The site on this bacterial antibiotic biosynthesis monooxygenase posed a mixed chemical problem. A binder had to cover a helical face with small and nonpolar residues, meet the charges of a lysine and an arginine, and satisfy exposed backbone along a loop and a strand.

Target sequence: MTRQHHHVTLTPQPDKIDEARELIMQCEERVSARRKENGPRSWFASFDPDRKQFHIEALFDNDAAVAFHQNNIKDIVGAFGTMMAARPETVIRHVICAAQPPSN

Starting antibody Fv: VH: QVQLQQWGAGLLKPSETLSLTCGVYGESVSDYFSSWVRQPPGKRLEWIGEINKKGRTKYHPSLKSRVTISLDMSKNQFSLNLTSVTAADTAVYFCARDSPKNWSSFDPWGQGTLVTVSS VL: DIQMTQSPSFVSASVGDRVTITCRASQGTGILTAWYQQKPGKAPKLVIYALDDLHSGVPSRFSGSGSGTEFTLTISSLQPEDFATYYCQHSNGSLSFGQGTKLEIK

Folding the sequences together gives this model.
């Protein structure tokens, strides 16, 4: 089965950027806490200061890993609703190659 | 409770502009998206687009060139304009608002307006 | 955009029956799914949001579940008022609705 790359774009309201950043950091903590159970192989977030958008990049082995991750962060995703200026967007691509660090 | 009521002309000729208005009544705290959805006779619901309280819009790509959604905060109203209509635009048009707890689900909905575009 | 495909398109059932309606998304992009009930000539009504959360005032015989690309609405014991058309919805930048499942009395 082909691994999946998920790219999430989050567009916060201008006065909610710091609050959205805190929720994204909570997502990272949840992913890290359950990394050995299931979920993404890698997960990172970045901020585009020109567009005022966050970008989350995650790699998943299969649909089961995706479903685990979605359930793991469901309540945090709900909290984003009051902070966004646009609906979140996810683009899914098939992974062709990756230079990944060893698993910890 | 929050209620939505909508109005506008329901019979149009080809090439005219569809114009509908939705009034928001009652408590309207924490609204994030005010949306328009249409349903052609016997077919699925189709999201048209949305506007947030700051005036930012997003439209379905297939309609983006013809649609404008506007917000009038002083009247607590939002509107839909769809230009250059054809018979394919015949549908019941609904306004709807996001739930405060989940911005991707609609509650409440307006009562609906049947818009018929004559051939 | 995410395509949503519902199955079955049509259910003929009796009061007291258990009914399950399935919606498949073309991509599993999140938990931003909802289910709506619509009766003829009326606006849709929200039943389930956020995958499995029951909307206020909706009877407990309704439940939602799902993961990845497959989402279900279950009615554990049909009542006369439950005969309607049901639509799933998914959000990913824009919103997509399923084609509907008409639930009629047998």
């Amino acid at each position: 089965m082909t691994r999946q790359h998920h790219h999430v774009t989050l567009t916060p309201q201008p006065d909610k950027i710091d609050e959205a950043r805190e929720l994204i950091m909570q997502c990272e903590e949840r992913v890290s806490a359950r990394r050995k159970e299931n979920g993404p192989r890698s997960w990172f977030a970045s901020f585009d200061p020109d567009r005022k958008q966050f970008h989350i990049e995650a790699l998943f082995d299969n649909d089961a890993a995706v479903a685990f991750h979605q359930n793991n962060i469901k309540d945090i995703v709900g909290a984003f609703g009051t902070m966004m200026a646009a609906r979140p967007e996810t683009v899914i691509r098939h992974v062709i190659c990756a230079a990944q660090p060893p698993s910890n | 409770q929050v209620q939505l009521q909508q109005w506008g002309a329901g019979l149009l000729k080809p090439s005219e502009t569809l114009s509908l208005t939705c009034g928001v009544y009652g408590e309207s705290v924490s609204d994030y998206f005010s949306s328009w959805v249409r349903q052609p006779p016997g077919k699925r619901l189709e999201w048209i687009g949305e506007i947030n309280k700051k005036g930012r819009t997003k439209y379905h790509p297939s309609l983006k060139s013809r649609v404008t959604i506007s917000l009038d905060m002083s009247k607590n109203q939002f509107s839909l304009n769809l230009t250059s209509v054809t018979a394919a635009d015949t549908a019941v048009y609904f306004c709807a608002r996001d739930s405060p707890k989940n911005w991707s689900s609609f509650d409440p909905w307006g009562q609906g307006t049947l818009v018929t575009v004559s051939s | 955009d995410i395509q949503m495909t519902q199955s079955p398109s049509f259910v003929s059932a009796s009061v007291g029956d258990r009914v399950t309606i399935t919606c498949r998304a073309s991509q599993g992009t999140g938990i931003l799914t909802a289910w709506y009930q619509q009766k003829p000539g009326k606006a849709p009504k929200l039943v389930i949001y956020a995958l499995d959360d029951l909307h206020s005032g909706v009877p407990s015989r309704f439940s939602g579940s799902g993961s990845g690309t497959e989402f279900t609405l279950t009615i554990s014991s049909l009542q006369p008022e439950d005969f309607a058309t049901y639509y799933c919805q998914h959000s990913n930048g824009s919103l997509s609705f399923g084609q509907g499942t008409k639930l009629e009395i047998k």

No binding was measured, and every structure and outcome described here came from computation. Numbering is sequential along each chain. Binder residues are marked heavy or light, and unmarked residues belong to the target.

In the starting model, heavy Glu50 and heavy Asp98 formed salt bridges with Arg87, as did light Asp52 and light Asp53 with Lys74. Each design was built from, and compared with, the best so far, termed the incumbent.

## Design 1

The change put proline in place of heavy Trp103, a CDR-H3 residue that had covered Val77, Gly78, Phe80, Gly81 and Pro88 and hydrogen-bonded to Arg87 through its backbone. After this change, predicted affinity was higher, and the design became the incumbent. Proline retained only Gly81, while light Leu32 gained Val77 and light Asn92 lost Glu89. These contacts did not explain the gain, although proline may have stiffened the loop in a useful shape.

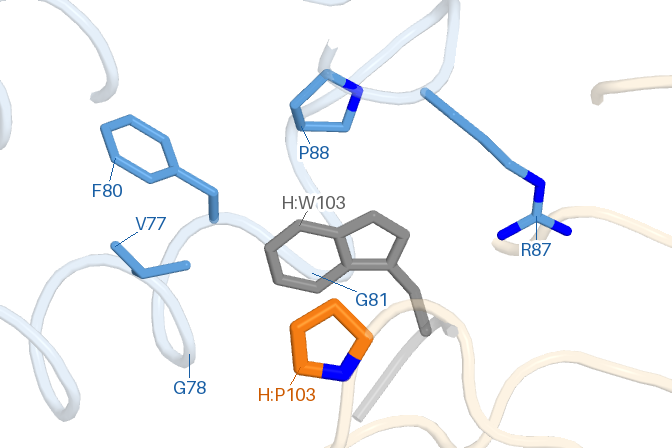
Proline in place of heavy Trp103 near Val77, Gly81 and Pro88, with the old side chain gray, the new one orange and target residues blue. These views use one predicted model apiece and draw its polar contacts as dashes; the text goes by what most predictions agree on, which may be fewer bonds.

## Design 2

Histidine was placed in CDR-H2 instead of heavy Lys53, which had no steady contact, and valine in CDR-L1 instead of light Thr29, which had rested against Thr90 and Ile92. In the model, the binder ended up binding worse. Histidine hydrogen-bonded to Gln13, but valine made no lasting contact, and light Gly28 and light Leu95 lost Gln70 and Arg87, respectively. Either change could have been responsible.

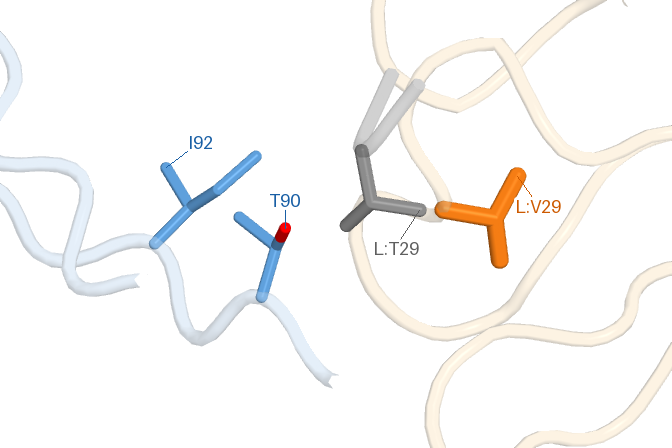
Valine in place of light Thr29, with Thr90 and Ile92.

## Design 3

This design carried histidine in place of light Gly28, whose backbone had hydrogen-bonded to Gln70. The variant probably bound worse, according to the prediction. Histidine bonded to Asp63 and touched Val66 and Ile92, but neighboring light Thr29 came away from Thr90 and Ile92. The added side chain may have pushed CDR-L1 off the strand.

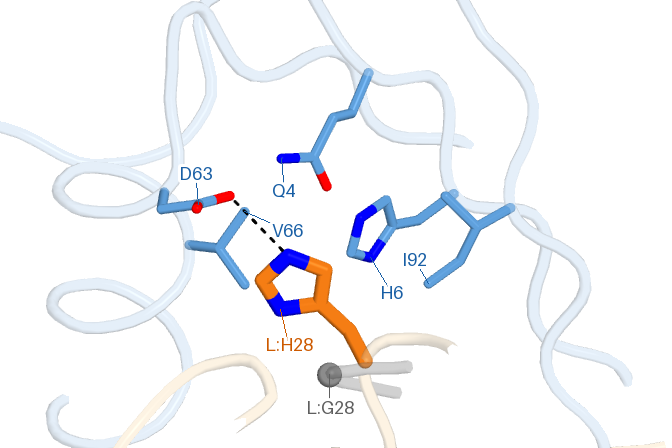
Histidine in place of light Gly28, with Asp63, Val66 and Ile92.

## Design 4

Phenylalanine went in place of heavy Ser104, which had only grazed Arg87, and isoleucine in place of light Leu95, which had lain against it. In silico, affinity improved over the incumbent, and both changes were retained. Isoleucine preserved the Arg87 contact, while phenylalanine reached Phe80, Gly81 and Pro88, nonpolar surface once covered by heavy Trp103. Burying it again plausibly helped, although neither change was tested alone.

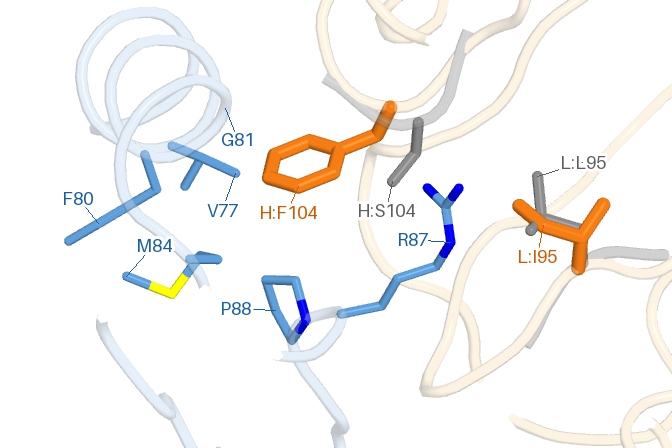
Phenylalanine in place of heavy Ser104 and isoleucine in place of light Leu95, with Phe80, Gly81, Arg87 and Pro88.

## Design 5

The design combined threonine in place of heavy Phe33, which had spanned Met84 through Arg87 from CDR-H1, with valine in place of light Gly28, then just brushing Ile92. After these changes, predicted affinity was much lower. Threonine scarcely reached Arg87, valine met Asp63 and Val66, and heavy Pro103 lost Gly78. Reduced cover of the target loop, added bulk at light 28, or both may have been the cause.

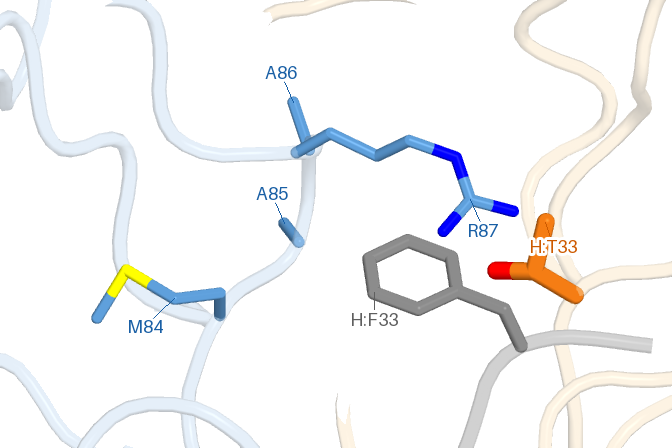
Threonine in place of heavy Phe33, with Met84, Ala85, Ala86 and Arg87.

## Design 6

Leucine alone was tried in place of heavy Phe33, the ring lying along Met84 through Arg87. The binder was predicted to bind about as well as before, and the incumbent stood. Leucine kept only Arg87. Light Thr29 and light Gly68 gained backbone hydrogen bonds to Thr90 and Gln70, while light Ile31 lost Val77 and light Ala50 lost Lys74. A sizeable nonpolar group against Arg87 apparently sufficed without an aromatic ring.

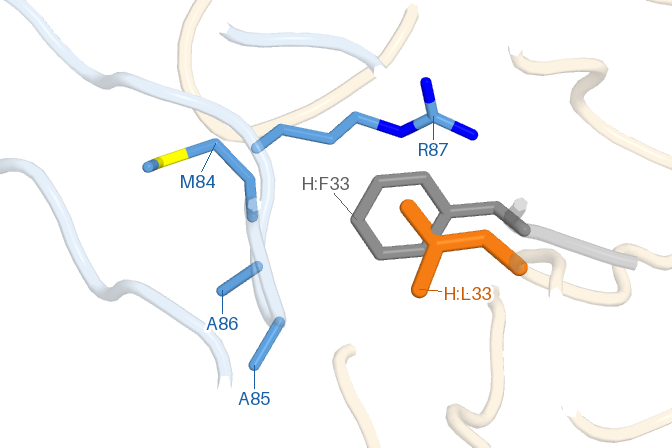
Leucine in place of heavy Phe33, with Met84 through Arg87.

## Design 7

The change put leucine in place of light Asn92, a CDR-L3 residue that had touched Thr90 and hydrogen-bonded to its backbone. The modelled variant probably bound worse. Leucine lay against Glu89 and Thr90 but could not supply the bond, and light Ile31 lost Gln70. This strand edge seemed to need a polar partner more than nonpolar cover.

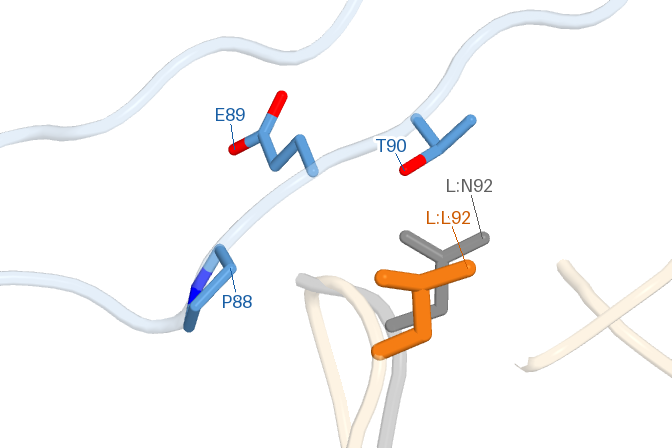
Leucine in place of light Asn92, with Pro88, Glu89 and Thr90.

## Design 8

Leucine was introduced in place of heavy Phe104, which had covered Phe80, Gly81 and Pro88, and serine in place of light Thr29, then marginally near Gln70 and Ile92. In silico, affinity declined sharply relative to the incumbent. Leucine left that patch and merely skimmed Arg87. Serine met Thr90, and the light chain gained contacts at Ala67 and Gln70 but lost one at Lys74. Loss of the ring was the likelier cause, though it was not isolated.

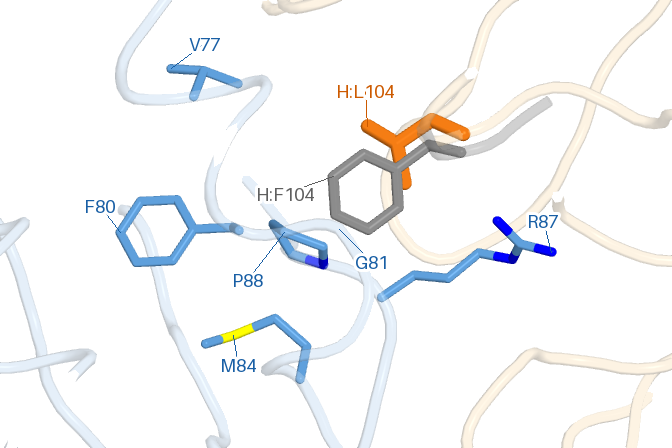
Leucine in place of heavy Phe104, with Phe80, Gly81, Arg87 and Pro88.

## Design 9

Glutamine went in place of heavy Asp98, the CDR-H3 salt-bridge partner of Arg87, and arginine in place of light Asn92, which had bonded to the Thr90 backbone. After these changes, computed affinity was far lower. The complex could not be modelled reliably, so no new contacts could be assigned. Removing an acid and adding a base near Arg87 could each have been unfavorable.

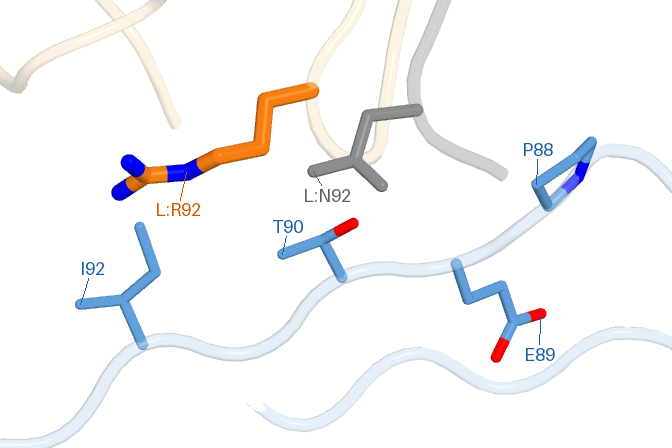
Arginine in place of light Asn92, with Pro88, Glu89, Thr90 and Ile92.

## Design 10

This design had leucine in place of heavy Pro103, which had sat against Gly78, and glycine in place of light Ser91, at the fringe of Arg87. The binder ended up binding much worse in the prediction. Leucine still met Gly78 and glycine grazed Arg87 and Pro88, but heavy Phe104 lost Phe80. Both changes allowed more backbone freedom, which may have loosened the CDR3 loops.

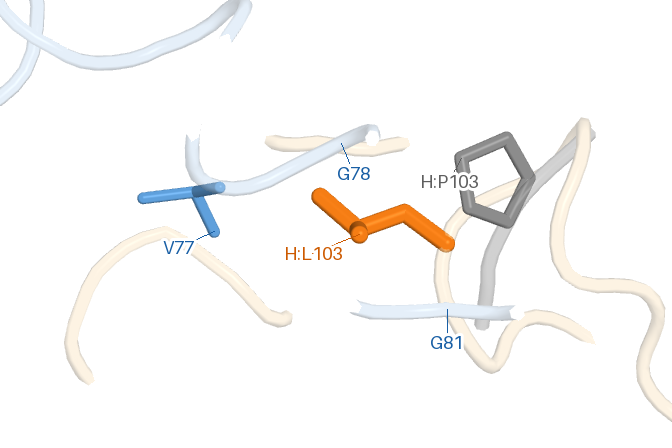
Leucine in place of heavy Pro103, with Val77, Gly78 and Gly81.

## Design 11

Tryptophan was put in place of both light Leu32, which had contacted Val77, and light Ser91, which had hardly reached Arg87. By prediction, the variant probably bound far worse. Light Trp32 met Gln70, Lys74 and Val77, and light Trp91 met Pro88, but the pose shifted. Heavy Phe104 exchanged Phe80 and Gly81 for Val77, and light Ile31 moved toward Ala67. Together the rings were presumably too large for the original fit.

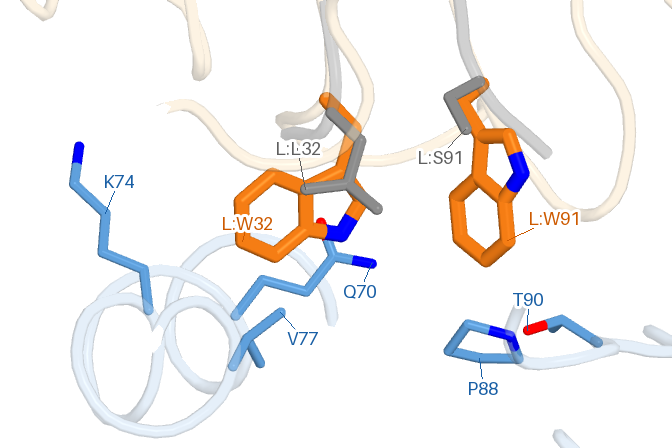
Tryptophan in place of light Leu32 and light Ser91, with the old binder laid onto the new pose beside Gln70, Lys74, Val77 and Pro88.

## Design 12

Valine was tried alone in place of light Thr29, which had made glancing contact with Gln70 and Ile92. In silico, affinity was on par with the incumbent, which was kept. Valine found no steady partner, suggesting that the threonine hydroxyl contributed little in this background.

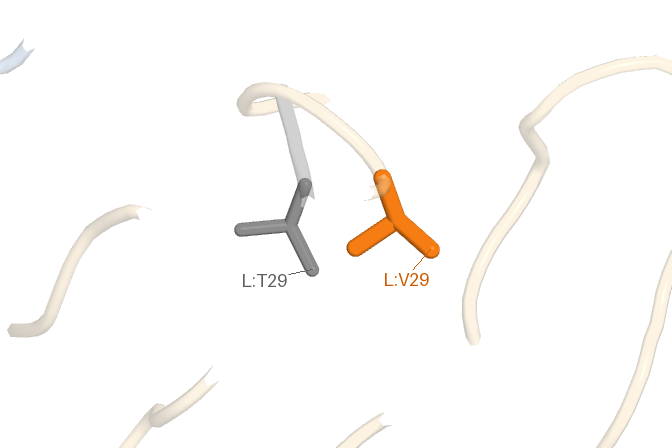
Valine in place of light Thr29, with no target residue close enough to be drawn.

## Design 13

Asparagine went in place of heavy Asp31, which had touched Gln13 and bonded to it through the backbone, and glutamate in place of light Leu32, the neighbor of Val77. After these changes, predicted affinity was higher, and both were carried forward. Asparagine had no steady contact, and glutamate only brushed Val77 and Pro88. Heavy Phe104 moved from Phe80 and Pro88 to Val77 and Gly78, and light Gln27 gained Val91. The benefit may have come from this repacking, but could not be assigned to either change.

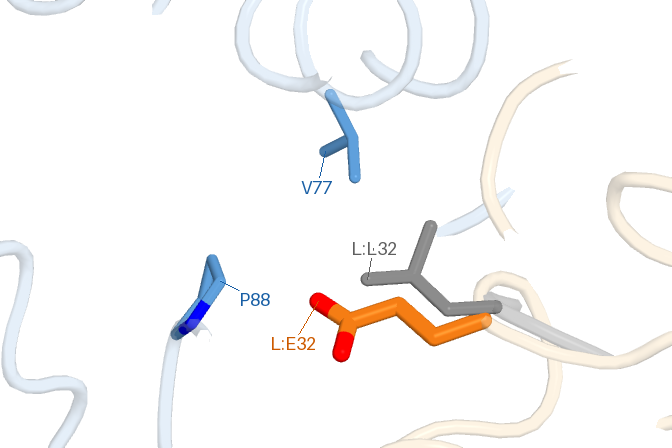
Glutamate in place of light Leu32, with Val77 and Pro88.

## Design 14

Histidine was tried alone in place of heavy Lys53, then faintly touching Gln13. The binder was predicted to end up binding worse. Histidine settled against Gln13 and heavy Tyr32 gained Thr82, but light Gly28 lost a backbone-to-backbone hydrogen bond with Thr90. Closer approach to Gln13 may have come at the expense of the light chain's fit. Together with design 12, this pointed to histidine as the likelier liability in design 2.

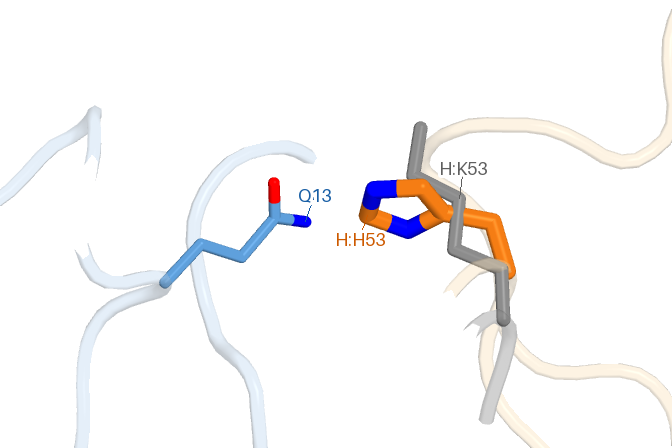
Histidine in place of heavy Lys53, with Gln13.

## Design 15

Tyrosine was introduced in place of light Gln27, which had lain along Val91 and Ile92 and bonded to the Ile92 backbone, and glutamine in place of light Thr29, just within reach of Gln70 and Thr90. The variant probably bound worse, as modelled. Tyrosine preserved the old contacts and glutamine met Thr90, yet light Gly28 lost its Thr90 bond and heavy Phe104 lost Gly78. Larger neighbors may have disturbed the glycine's pairing with the strand.

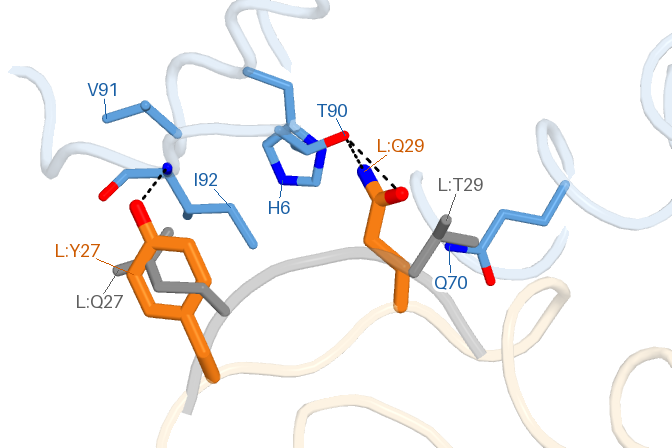
Tyrosine in place of light Gln27 and glutamine in place of light Thr29, with Gln70, Thr90, Val91 and Ile92.

## Design 16

Glutamate went in place of light Asp52, a CDR-L2 salt-bridge partner of Lys74, and asparagine in place of light Gly93, which had paired backbone to backbone with Pro88. In silico, affinity fell far below that of the incumbent, and no dependable binding geometry emerged. Since glutamate conserved the charge, crowding at the glycine position seemed more likely, although the longer acid could not be excluded.

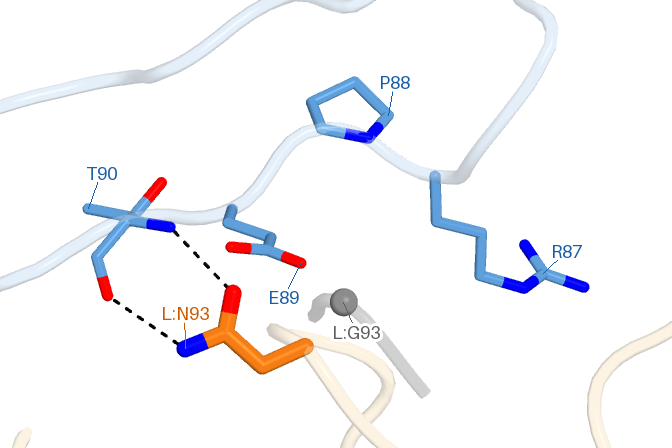
Asparagine in place of light Gly93, with Arg87 through Thr90.

## Design 17

The change put aspartate in place of heavy Arg56, a CDR-H2 residue that had skirted Thr11 and Ala85. After this change, predicted affinity was higher, and the design became the incumbent. Aspartate made no steady contact, but heavy Phe33 regained Met84. The effect was probably indirect, perhaps reflecting less positive charge near the loop bearing Arg87.

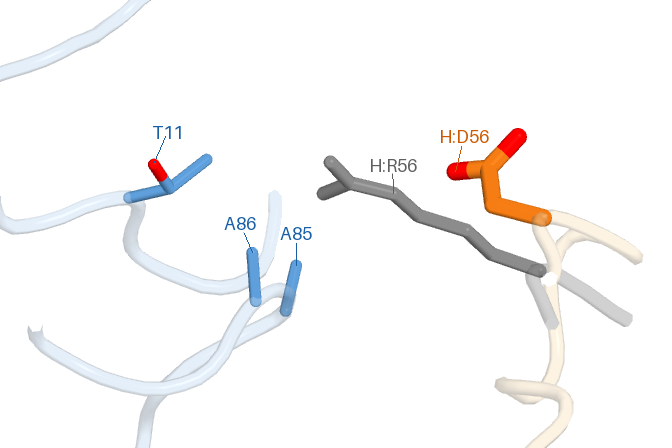
Aspartate in place of heavy Arg56, with Thr11, Ala85 and Ala86.

## Final design and site preferences

Design 17 was the best overall, with a confidently modelled interface and much stronger predicted binding than the starting Fv. It had acquired heavy Asn31, Asp56, Pro103 and Phe104, and light Glu32 and Ile95.

Final sequence: VH: QVQLQQWGAGLLKPSETLSLTCGVYGESVSNYFSSWVRQPPGKRLEWIGEINKKGDTKYHPSLKSRVTISLDMSKNQFSLNLTSVTAADTAVYFCARDSPKNPFSFDPWGQGTLVTVSS VL: DIQMTQSPSFVSASVGDRVTITCRASQGTGIETAWYQQKPGKAPKLVIYALDDLHSGVPSRFSGSGSGTEFTLTISSLQPEDFATYYCQHSNGSISFGQGTKLEIK

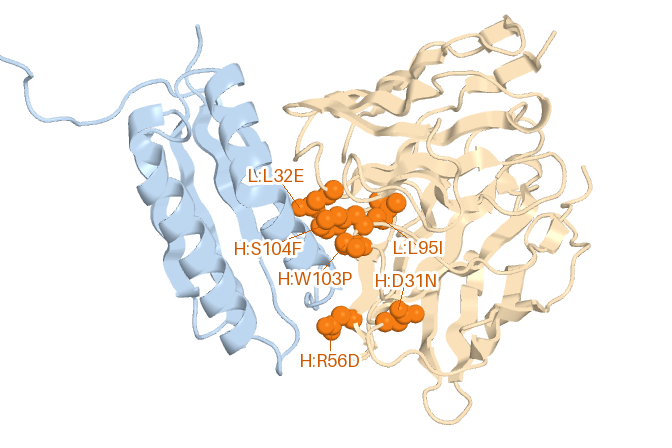
The final complex, with the target pale blue, the binder pale orange and side chains that differ from the start as orange spheres.

The predictions favored designs that kept acids around both basic residues: heavy Glu50 and Asp98 at Arg87, and light Asp52 and Asp53 at Lys74, although none was tested singly. Arg87 also received nonpolar cover from light Ile95 and heavy position 33, where phenylalanine or leucine served. The helical patch from Val77 to Gly81 suited a rigid proline at heavy 103 followed by an aromatic ring at heavy 104, with light Ile31 alongside.

Exposed target backbone called for hydrogen-bond partners: heavy Asn52 at Ala85, light Asn92 at Thr90, light Gln27 at Ile92, and light Gly28 and Gly93 approaching closely through their own backbones. At the periphery, aspartate was preferred to arginine at heavy 56. The predictions disfavored designs that added side chains at those glycines, put leucine at light 92 or histidine at heavy 53, or enlarged light 32 and 91 together. Additional contacts were seldom favored when they displaced the existing fit.